# Lab notebook: fitting a nanobody to a BolA family regulator

## The starting design and how it sits

The target is a BolA family transcriptional regulator from Pseudomonadota; the sequence used here may be only one domain of it. The binder is a nanobody, a single antibody domain that usually grips its target through three loops, CDR1, CDR2 and CDR3. Nothing here was tested at the bench: the structures are computed, and so is every judgement about binding.

Target sequence: MAMSAYAIETLIRESIPDATVIIHDLAGDGEHYAAEVTSESFRGKNRVQQHKMVYDALKGNMGNALHALMLQTNIPK

Starting nanobody: EVQLQASGGGFVQPGGSLRLSCAASGATSNTIVMGWFRQAPGKEREFVSAIFSGGGGDHYYADSVKGRFTISRDNSKNTVYLQMNSLRAEDTATYYCAWVARQSSSNLKTYWGQGTQVTVSS

Modelled complex:
């Protein structure tokens, strides 16, 4: 199932309201996305925990999210 | 803009190894993600692997290549590599490197190389 970049960003911001999301459809196919997600909510958490917060935000709406959404998580300066 | 040159393809027997390289030139300072896709004749292009340029260098693989392929990068040479081990006939394809760079604050663009052929056959 293909989700738009907008739909993905919307789900992330609903669950992580302070997040800044930059997302790109790598091949223009609606199947493979790379996202940079920045949130103060990531502070104090390791990479695995931060990624889980983002994947959980998708609530299964993106089938194989671990294969379809590549993440880089950041903490604000 | 960004120009990409992929190399390292060839003929190899099943179980063999190859190492692909993709060198970028031009305006490479705003690179976000580098990766590889492949396309076999009569099939759609499929994702192989990608690595982020920043952060901890987070990287990802298609299920079909996990444990056999390793993506890496050398930022000082603006180059991404794909080490392909335990190659199988189904890995036969043209391999395209992809380079994602920031064009403006929120506008990203994917640049594509010309591709390098990998043929796995006994």
């Amino acid at each position: 199932m293909a989700m738009s970049a907008y739909a993905i960003e919307t789900l992330i911001r609903e669950s992580i309201p302070d997040a800044t999301v930059i997302i790109h459809d790598l091949a223009g196919d609606g199947e493979h996305y790379a996202a940079e997600v920045t949130s103060e909510s990531f502070r104090g958490k390791n990479r695995v925990q931060q990624h889980k917060m983002v994947y959980d935000a998708l609530k299964g709406n993106m089938g194989n999210a671990l294969h379809a959404l590549m993440l880089q998580t950041n903490i604000p300066k | 803009e960004v120009q990409l040159q992929a190399s390292g393809g060839g003929f190899v027997q099943p179980g063999g190894s190859l190492r692909l390289s993709c060198a970028a030139s031009g305006a490479t300072s705003n690179t976000i993600v580098m990766g590889w896709f492949r396309q076999a004749p009569g099939k759609e292009r499929e994702f192989v692997s990608a690595i982020f340029s920043g952060g901890g260098g987070d990287h990802y693989y298609a299920d079909s290549v996990k444990g056999r392929f390793t993506i890496s990068r050398d930022n000082s040479k603006n180059t991404v590599y794909l080490q392909m081990n335990s190659l199988r006939a189904e890995d036969t394809a043209t391999y395209y490197c992809a380079w994602v760079a920031r064009q403006s604050s929120s506008n990203l663009k994917t640049y594509w190389g010309q591709g390098t052929q990998v043929t796995v056959s006994s």

Residues are numbered sequentially along each chain as shown, not by an antibody scheme.

The modelled site on the target combines a strand-rich surface (I22, H24, E36, M70, L71, Q72), a nearby loop (L26, A27, H32) and a helical patch around R47. In the starting design, the binder's CDR1 residue I32 lies against the target's E36. In CDR2, F52 covers M70, L71 and Q72, A50 also meets M70, and D58 forms a salt bridge with R47. In CDR3, V100 sits against H24 and L26, L108 against I22 and H24, and R102 pairs its positive charge with E36. The side chain of T110 hydrogen-bonds to H24 and to the backbone of L26.

The binder's framework takes part too. F37 and W112 rest on the target's A27, F47 touches H32 and M70, Y60 meets M70 and hydrogen-bonds to the backbone of L71, and D63 hydrogen-bonds to H67. This design is the first running best.

## Step 1: I32N + V100H + K109S

Three mutations arrive together. In the binder, I32 lies against the target's E36, V100 sits against H24 and L26, and K109 at the end of CDR3 only grazes H24.

The combination is predicted to weaken binding, so the starting design stays the running best. N32 now makes only slight contact with H24 and E36, and S109 has no lasting contact. H100 keeps its predecessor's neighbors and adds a hydrogen bond to the backbone of L26, but both hydrogen bonds from T110 disappear. The lost contacts probably outweigh the new one, though the trio cannot show which mutation is responsible.

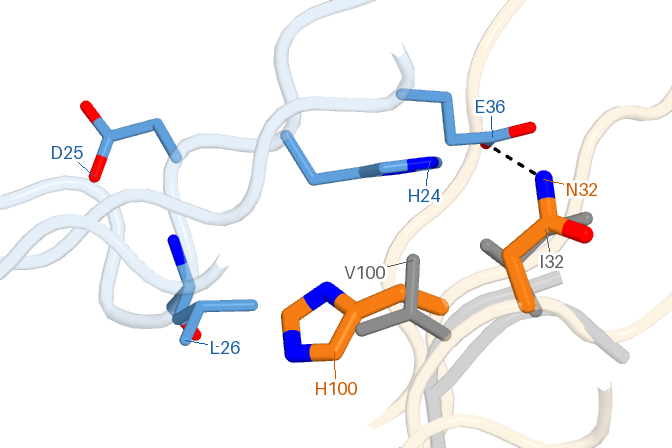
Close-up of I32N and V100H, with the old side chains in gray, the new ones in orange and the target's H24, D25, L26 and E36 in blue. The close-ups each come from a single predicted structure, whose polar contacts are dashed; the text goes by what most predictions agree on, which may be fewer bonds.

## Step 2: G54A

G54 lies in CDR2, where it brushes the target's Q72. The mutation adds a single methyl group.

The calculation sees essentially no change, and the mutation is not carried forward. A54 still only brushes Q72. Elsewhere, the side chain of the binder's R45 gains a hydrogen bond to the backbone of A27, with no visible benefit to the prediction. A methyl group at the margin of the contact is probably too small a change to matter.

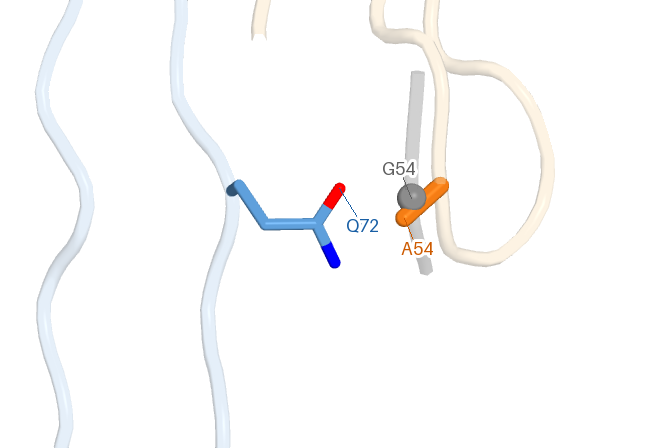
Close-up of G54A beside the target's Q72.

## Step 3: V33L

V33 belongs to CDR1 and makes only light contact with the target's A34. Leucine is also nonpolar, but one carbon longer.

V33L is predicted to strengthen binding, and it becomes part of the running best. L33 now lies against the target's L26. The likely reason is simple: the longer side chain reaches a greasy neighbor that valine did not, and two nonpolar surfaces gain by being buried together.

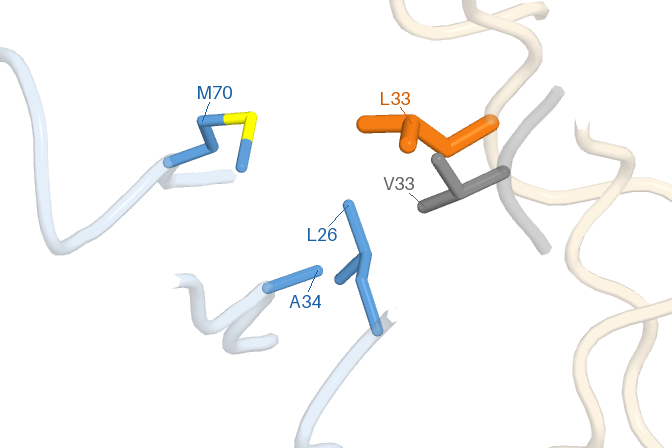
Close-up of V33L with the target's L26, A34 and M70.

## Step 4: S106T

S106 is in CDR3, at the fringe of the interface, with a faint contact to the target's I22. Threonine keeps the hydroxyl and adds a methyl group.

This version is expected to bind about as well as the running best, which stays unchanged. T106 has the same faint contact with I22, so the extra methyl group appears to find little to press against.

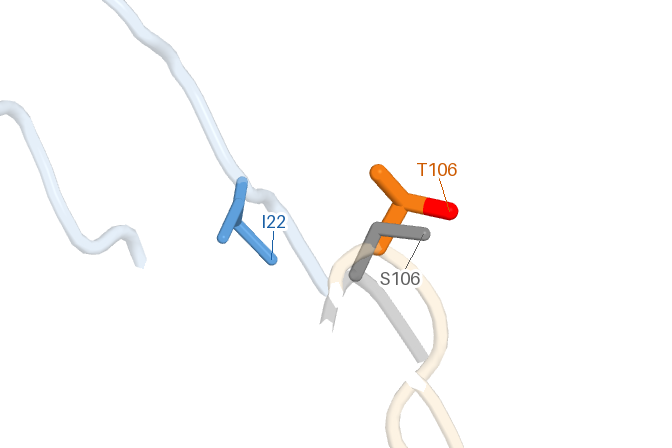
Close-up of S106T near the target's I22.

## Step 5: S105D

S105, next door in CDR3, also makes only marginal contact with I22. Aspartate replaces its small polar side chain with a negatively charged one.

The calculation neither favors nor disfavors the change, and S105 is kept. D105 remains at the margin of I22 and gains no charged partner. A charge with no partner at the interface has little to offer, which probably explains the flat result.

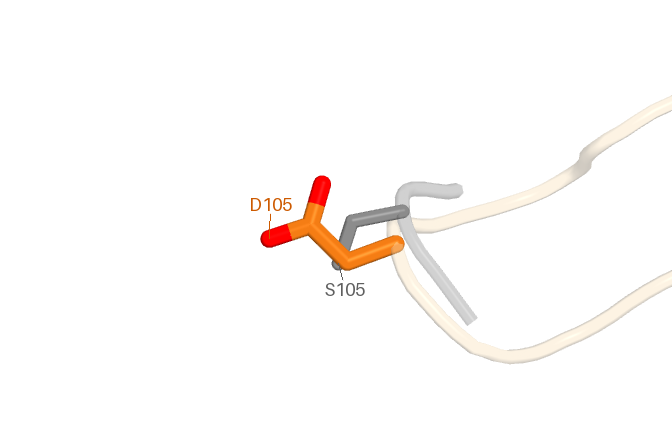
Close-up of S105D, where no target residue is close enough to be drawn.

## Step 6: L108F

L108 is a central CDR3 contact. Its side chain lies against the target's I22 and H24, while its own backbone hydrogen-bonds to H24. Phenylalanine trades the branched chain for a larger, flat aromatic ring.

The mutant is expected to be a stronger binder, and L108F joins V33L in the running best. F108 keeps I22, H24 and the backbone hydrogen bond, and extends its contact to E36. D58 no longer lies closely against R47, yet the prediction still improves. The broader ring probably covers more of the target's surface than leucine could.

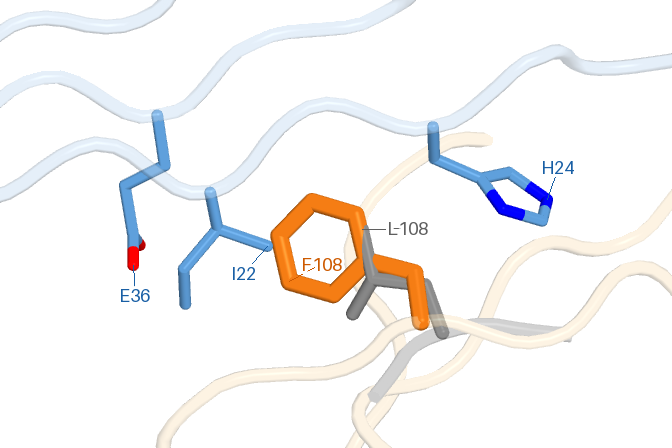
Close-up of L108F with the target's I22, H24 and E36.

## Step 7: G54A

The CDR2 mutation from step 2 is tried again, now alongside L33 and F108. G54 still only skims the target's Q72.

Binding is again predicted to stay about the same, so glycine remains. A54 touches Q72 no more firmly than before, although D58 regains its close contact with R47. The new surroundings do not appear to give the small methyl group a bigger role.

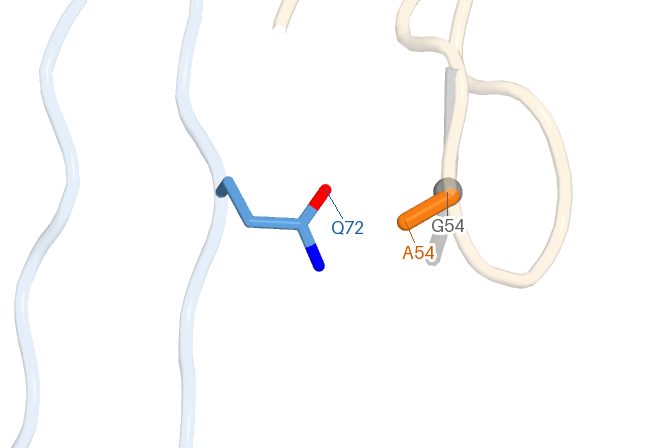
Close-up of G54A beside the target's Q72, in the background carrying V33L and L108F.

## Step 8: V100T

In the running best, V100 in CDR3 lies against the target's H24. Threonine is nearly the same size as valine but carries a polar hydroxyl in place of one methyl group.

The swap is strongly disfavored by the calculation, and V100 stays. T100 itself touches both H24 and L26, and D58 again sits against R47. However, the binder's F37 loses its contact with L26, and the backbone hydrogen bond from F108 to H24 is gone. With size almost unchanged, polarity is the likely culprit, although the contacts do not fully account for so large a drop.

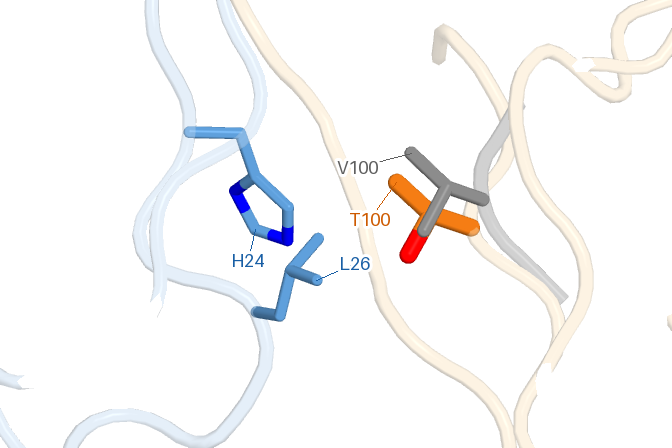
Close-up of V100T with the target's H24 and L26.

## Step 9: L33I

L33, gained in step 3, now rests on the target's L26 and M70. Isoleucine has the same number of carbons, but branches right beside the backbone, as valine does.

L33I is predicted to weaken binding, so leucine is retained. I33 only grazes L26 and A34. A50 gains contact with M70, while F108 loses its backbone hydrogen bond to H24. Because both isoleucine and valine fare worse than leucine here, side-chain shape probably matters as well as greasiness.

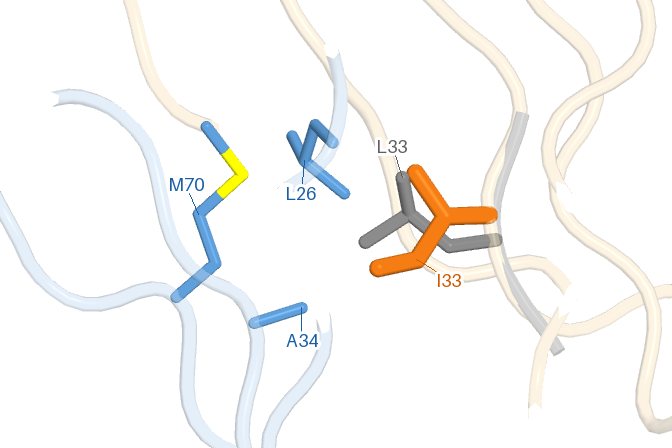
Close-up of L33I with the target's L26, A34 and M70.

## Step 10: I32F + D58W + N107T

Three mutations come as a set. In the running best, I32 in CDR1 has no lasting contact with the target, D58 in CDR2 holds a salt bridge with R47, and N107 in CDR3 just grazes I22.

The set is favored by the calculation, and all three mutations enter the running best. F32 now lies against E36 and Q72. W58 gives up the salt bridge but covers R47 and H51, and hydrogen-bonds to H51. T107 grazes I22 much as N107 did. The two large aromatic side chains probably add useful contact area, but the mutations were never tested apart, so credit belongs to the set.

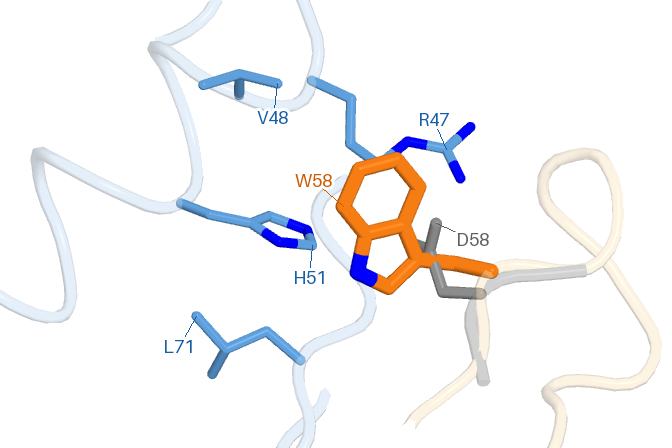
Close-up of D58W with the target's R47, V48, H51 and L71.

## Step 11: S105T

S105 in CDR3 still has only a marginal contact with the target's I22. This time the replacement is threonine, which is slightly larger and uncharged.

No real change in binding is predicted, and serine is kept. T105 stays at the same distant margin of I22. As with aspartate in step 5, the side chain is probably too far from the target for its chemistry to count.

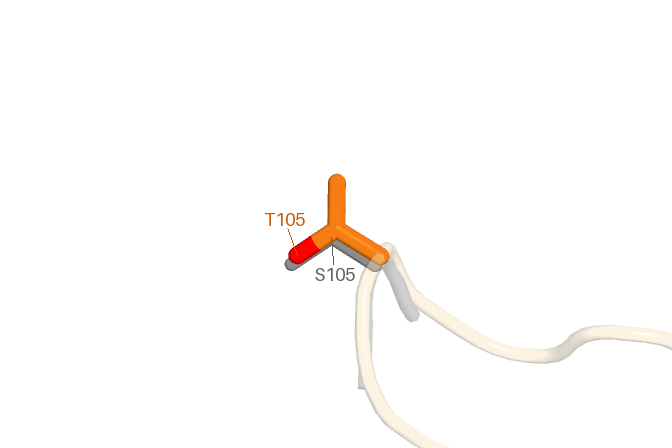
Close-up of S105T, where no target residue is close enough to be drawn.

## Step 12: S106T

The mutation from step 4 returns in the newer background. S106 continues to make slight contact with the target's I22.

The mutant is expected to match the running best, which is left as it was. T106 makes the same slight contact. The added methyl group still seems to gain no meaningful surface.

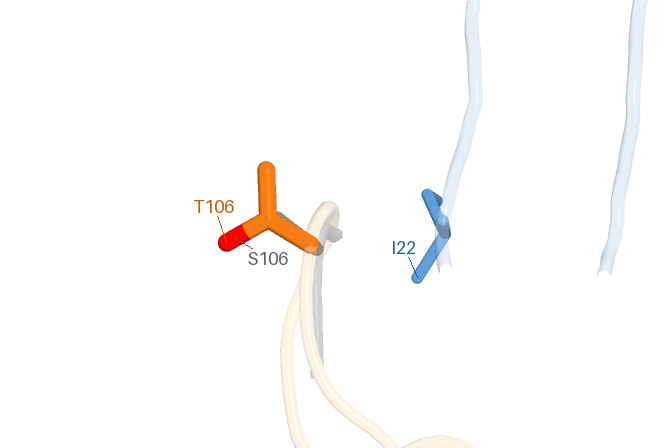
Close-up of S106T near the target's I22, in the background carrying F32 and W58.

## Step 13: G54A

G54A is also revisited, now with W58 in the same CDR2 loop. The glycine's only neighbor on the target is Q72, which it scarcely meets.

The calculation again finds little between the two versions, and G54 is retained. A54 makes the same minimal contact with Q72. The position appears to tolerate alanine without profiting from it.

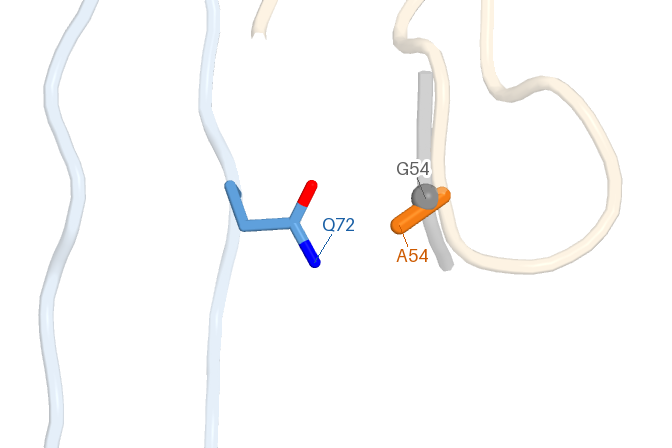
Close-up of G54A beside the target's Q72, with W58 present in the binder.

## Step 14: V100Y

V100 lies against the target's H24. Tyrosine introduces a much larger aromatic ring with a hydroxyl group.

V100Y is expected to be a far weaker binder, so valine stays. Locally, Y100 looks well connected: it touches H24 and L26 and hydrogen-bonds to the backbone of L26. Around it, though, F32 loses Q72, T110 loses its hydrogen bond to the backbone of L26, and W112 loses A27. The likely problem is bulk, with the larger side chain displacing contacts that valine leaves in place.

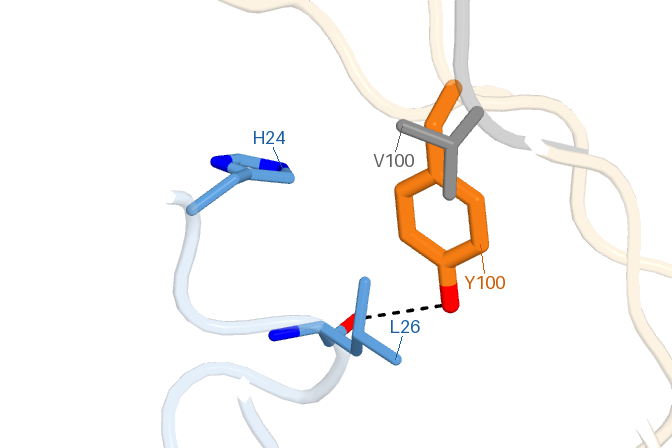
Close-up of V100Y with the target's H24 and L26.

## Step 15: L33N + S106D + T110I

This step changes three positions. L33 rests on the target's L26, S106 grazes I22, and the side chain of T110 hydrogen-bonds to H24 and to the backbone of L26.

Together they are predicted to weaken binding severely, and none is adopted. The model no longer places the two proteins together with confidence, so the new contacts cannot be read. Asparagine is polar where leucine met a greasy neighbor, and isoleucine cannot make threonine's side-chain hydrogen bonds; either loss could contribute, but the step does not separate them.

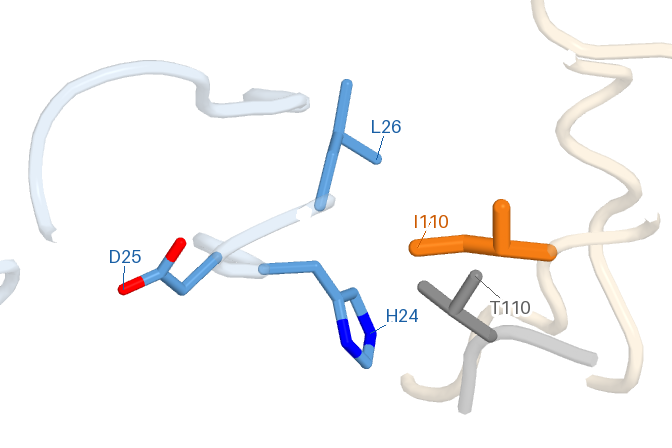
Close-up of T110I with the target's H24, D25 and L26.

## Step 16: F52I + G56D + R102T

Here the changes span CDR2 and CDR3. F52 covers the target's M70, L71 and Q72, G56 only skims R47, and R102 holds a salt bridge with E36.

The combination is heavily disfavored by the calculation, and the running best does not change. I52 keeps only Q72, and T102 has no lasting contact. D56 does form a new salt bridge with R47, while F32 gains A34 and L33 gains M70. These gains probably fail to repay the lost aromatic surface and the broken charge pair, but the share due to each mutation is unknown.

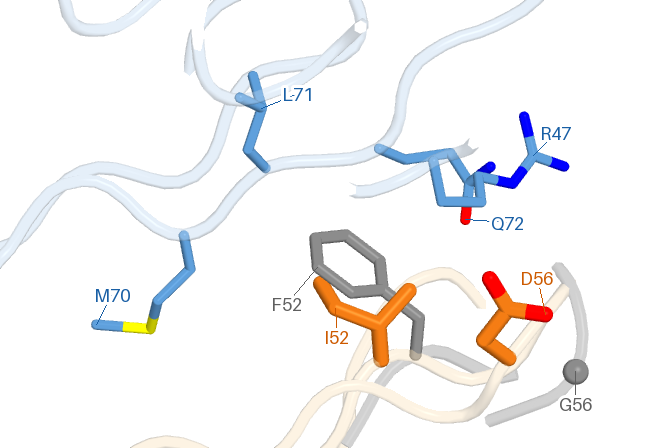
Close-up of F52I and G56D with the target's R47, M70, L71 and Q72.

## Step 17: A101L

A101 sits in CDR3 between V100 and R102, yet has no lasting contact with the target. Leucine gives it a much larger nonpolar side chain.

Predicted binding is about the same, and alanine is kept. L101 makes no lasting contact either. Extra greasy surface can hardly help where it does not meet the target, which fits the neutral result.

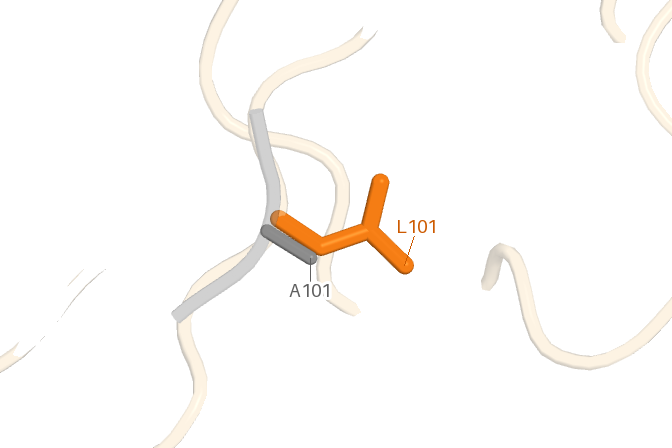
Close-up of A101L, where no target residue is close enough to be drawn.

## Step 18: F32W + F52R + F108Q

Three aromatic positions change at once. F32 lies against the target's E36 and Q72; F52 covers M70, L71 and Q72; F108 rests on I22, H24 and E36, with its backbone hydrogen-bonded to H24.

The triple mutant is expected to bind far more weakly, and all three phenylalanines remain. The model loses confidence in how the proteins fit together, leaving no reliable new contacts to describe. Replacing two greasy rings with a charged and a polar side chain is a plausible cause, but the effect of F32W alone stays hidden.

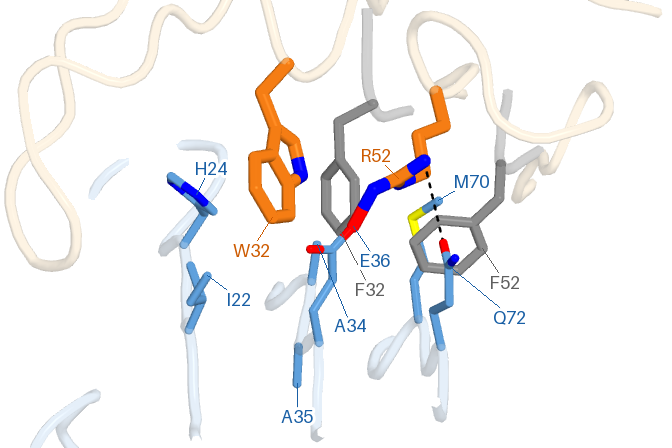
Close-up of F32W and F52R with the target's I22, H24, A34, A35, E36, M70 and Q72.

## Step 19: F108Y

F108 lies against the target's I22, H24 and E36, and its backbone hydrogen-bonds to H24. Tyrosine keeps the aromatic ring and adds a hydroxyl.

F108Y is predicted to weaken binding, so phenylalanine stays. Y108 retains I22, H24 and the backbone hydrogen bond, and gains a hydrogen bond to E36 in place of the close packing there. The new bond apparently does not repay the cost of placing a polar hydroxyl in this contact.

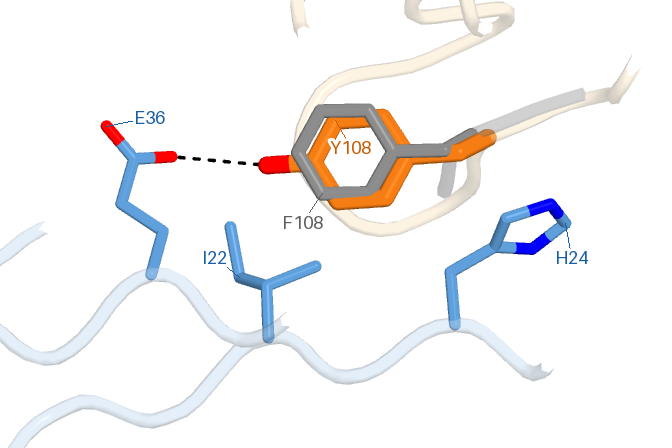
Close-up of F108Y with the target's I22, H24 and E36.

## The design that stands

The overall best is the running best set at step 10. It carries I32F, V33L, D58W, N107T and L108F, and is predicted to be a far stronger binder than the starting design. The model's confidence in its interface is moderate, so individual contacts deserve some caution.

Final nanobody: EVQLQASGGGFVQPGGSLRLSCAASGATSNTFLMGWFRQAPGKEREFVSAIFSGGGGWHYYADSVKGRFTISRDNSKNTVYLQMNSLRAEDTATYYCAWVARQSSSTFKTYWGQGTQVTVSS

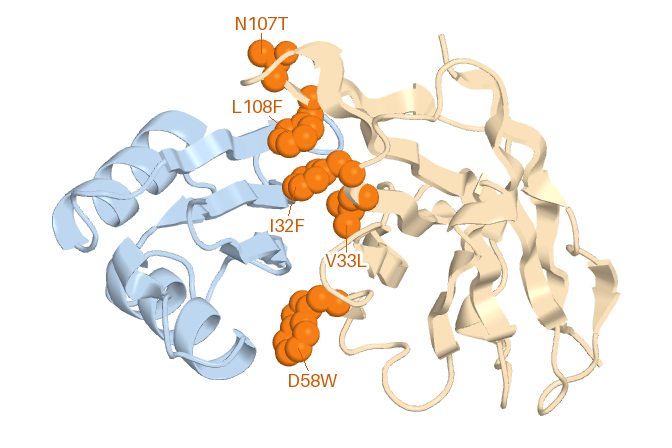
The whole final complex, with the target in pale blue, the binder in pale orange and the side chains that differ from the start as orange spheres.

## What this target wants from a binder

The predictions favor a greasy, well-shaped contact surface, with a few polar bonds around it. The clearest lessons come from positions changed alone. At 33, leucine is preferred to valine and isoleucine, probably because it reaches the target's L26 better. At 108, phenylalanine is preferred to leucine for its broader contact, and to tyrosine despite tyrosine's extra hydrogen bond to E36. At 100, the predictions favor keeping valine: threonine is similar in size but polar, tyrosine is much larger, and both are predicted to cost a great deal.

Other lessons are less certain because mutations came together. Phenylalanine at 32 and tryptophan at 58 belong to a favored set, covering E36 and Q72 on one side and R47 and H51 on the other. F52 spans M70, L71 and Q72, and both combinations that replaced it fared badly. R102 offers a positive charge to E36, and T110 supplies side-chain hydrogen bonds to H24 and the backbone of L26. Keeping all three is the cautious choice, though none was tested alone.

Positions 54, 101, 105 and 106 sit at or beyond the edge of the contact, and the single changes tried there made little predicted difference. They offer room for variation, but little sign of a gain.

The main thing to avoid is judging a mutation by its new bonds alone. Y100 and Y108 each gained a hydrogen bond and were still predicted to bind less well. The predictions favor side chains that fill the greasy contacts without disturbing their neighbors.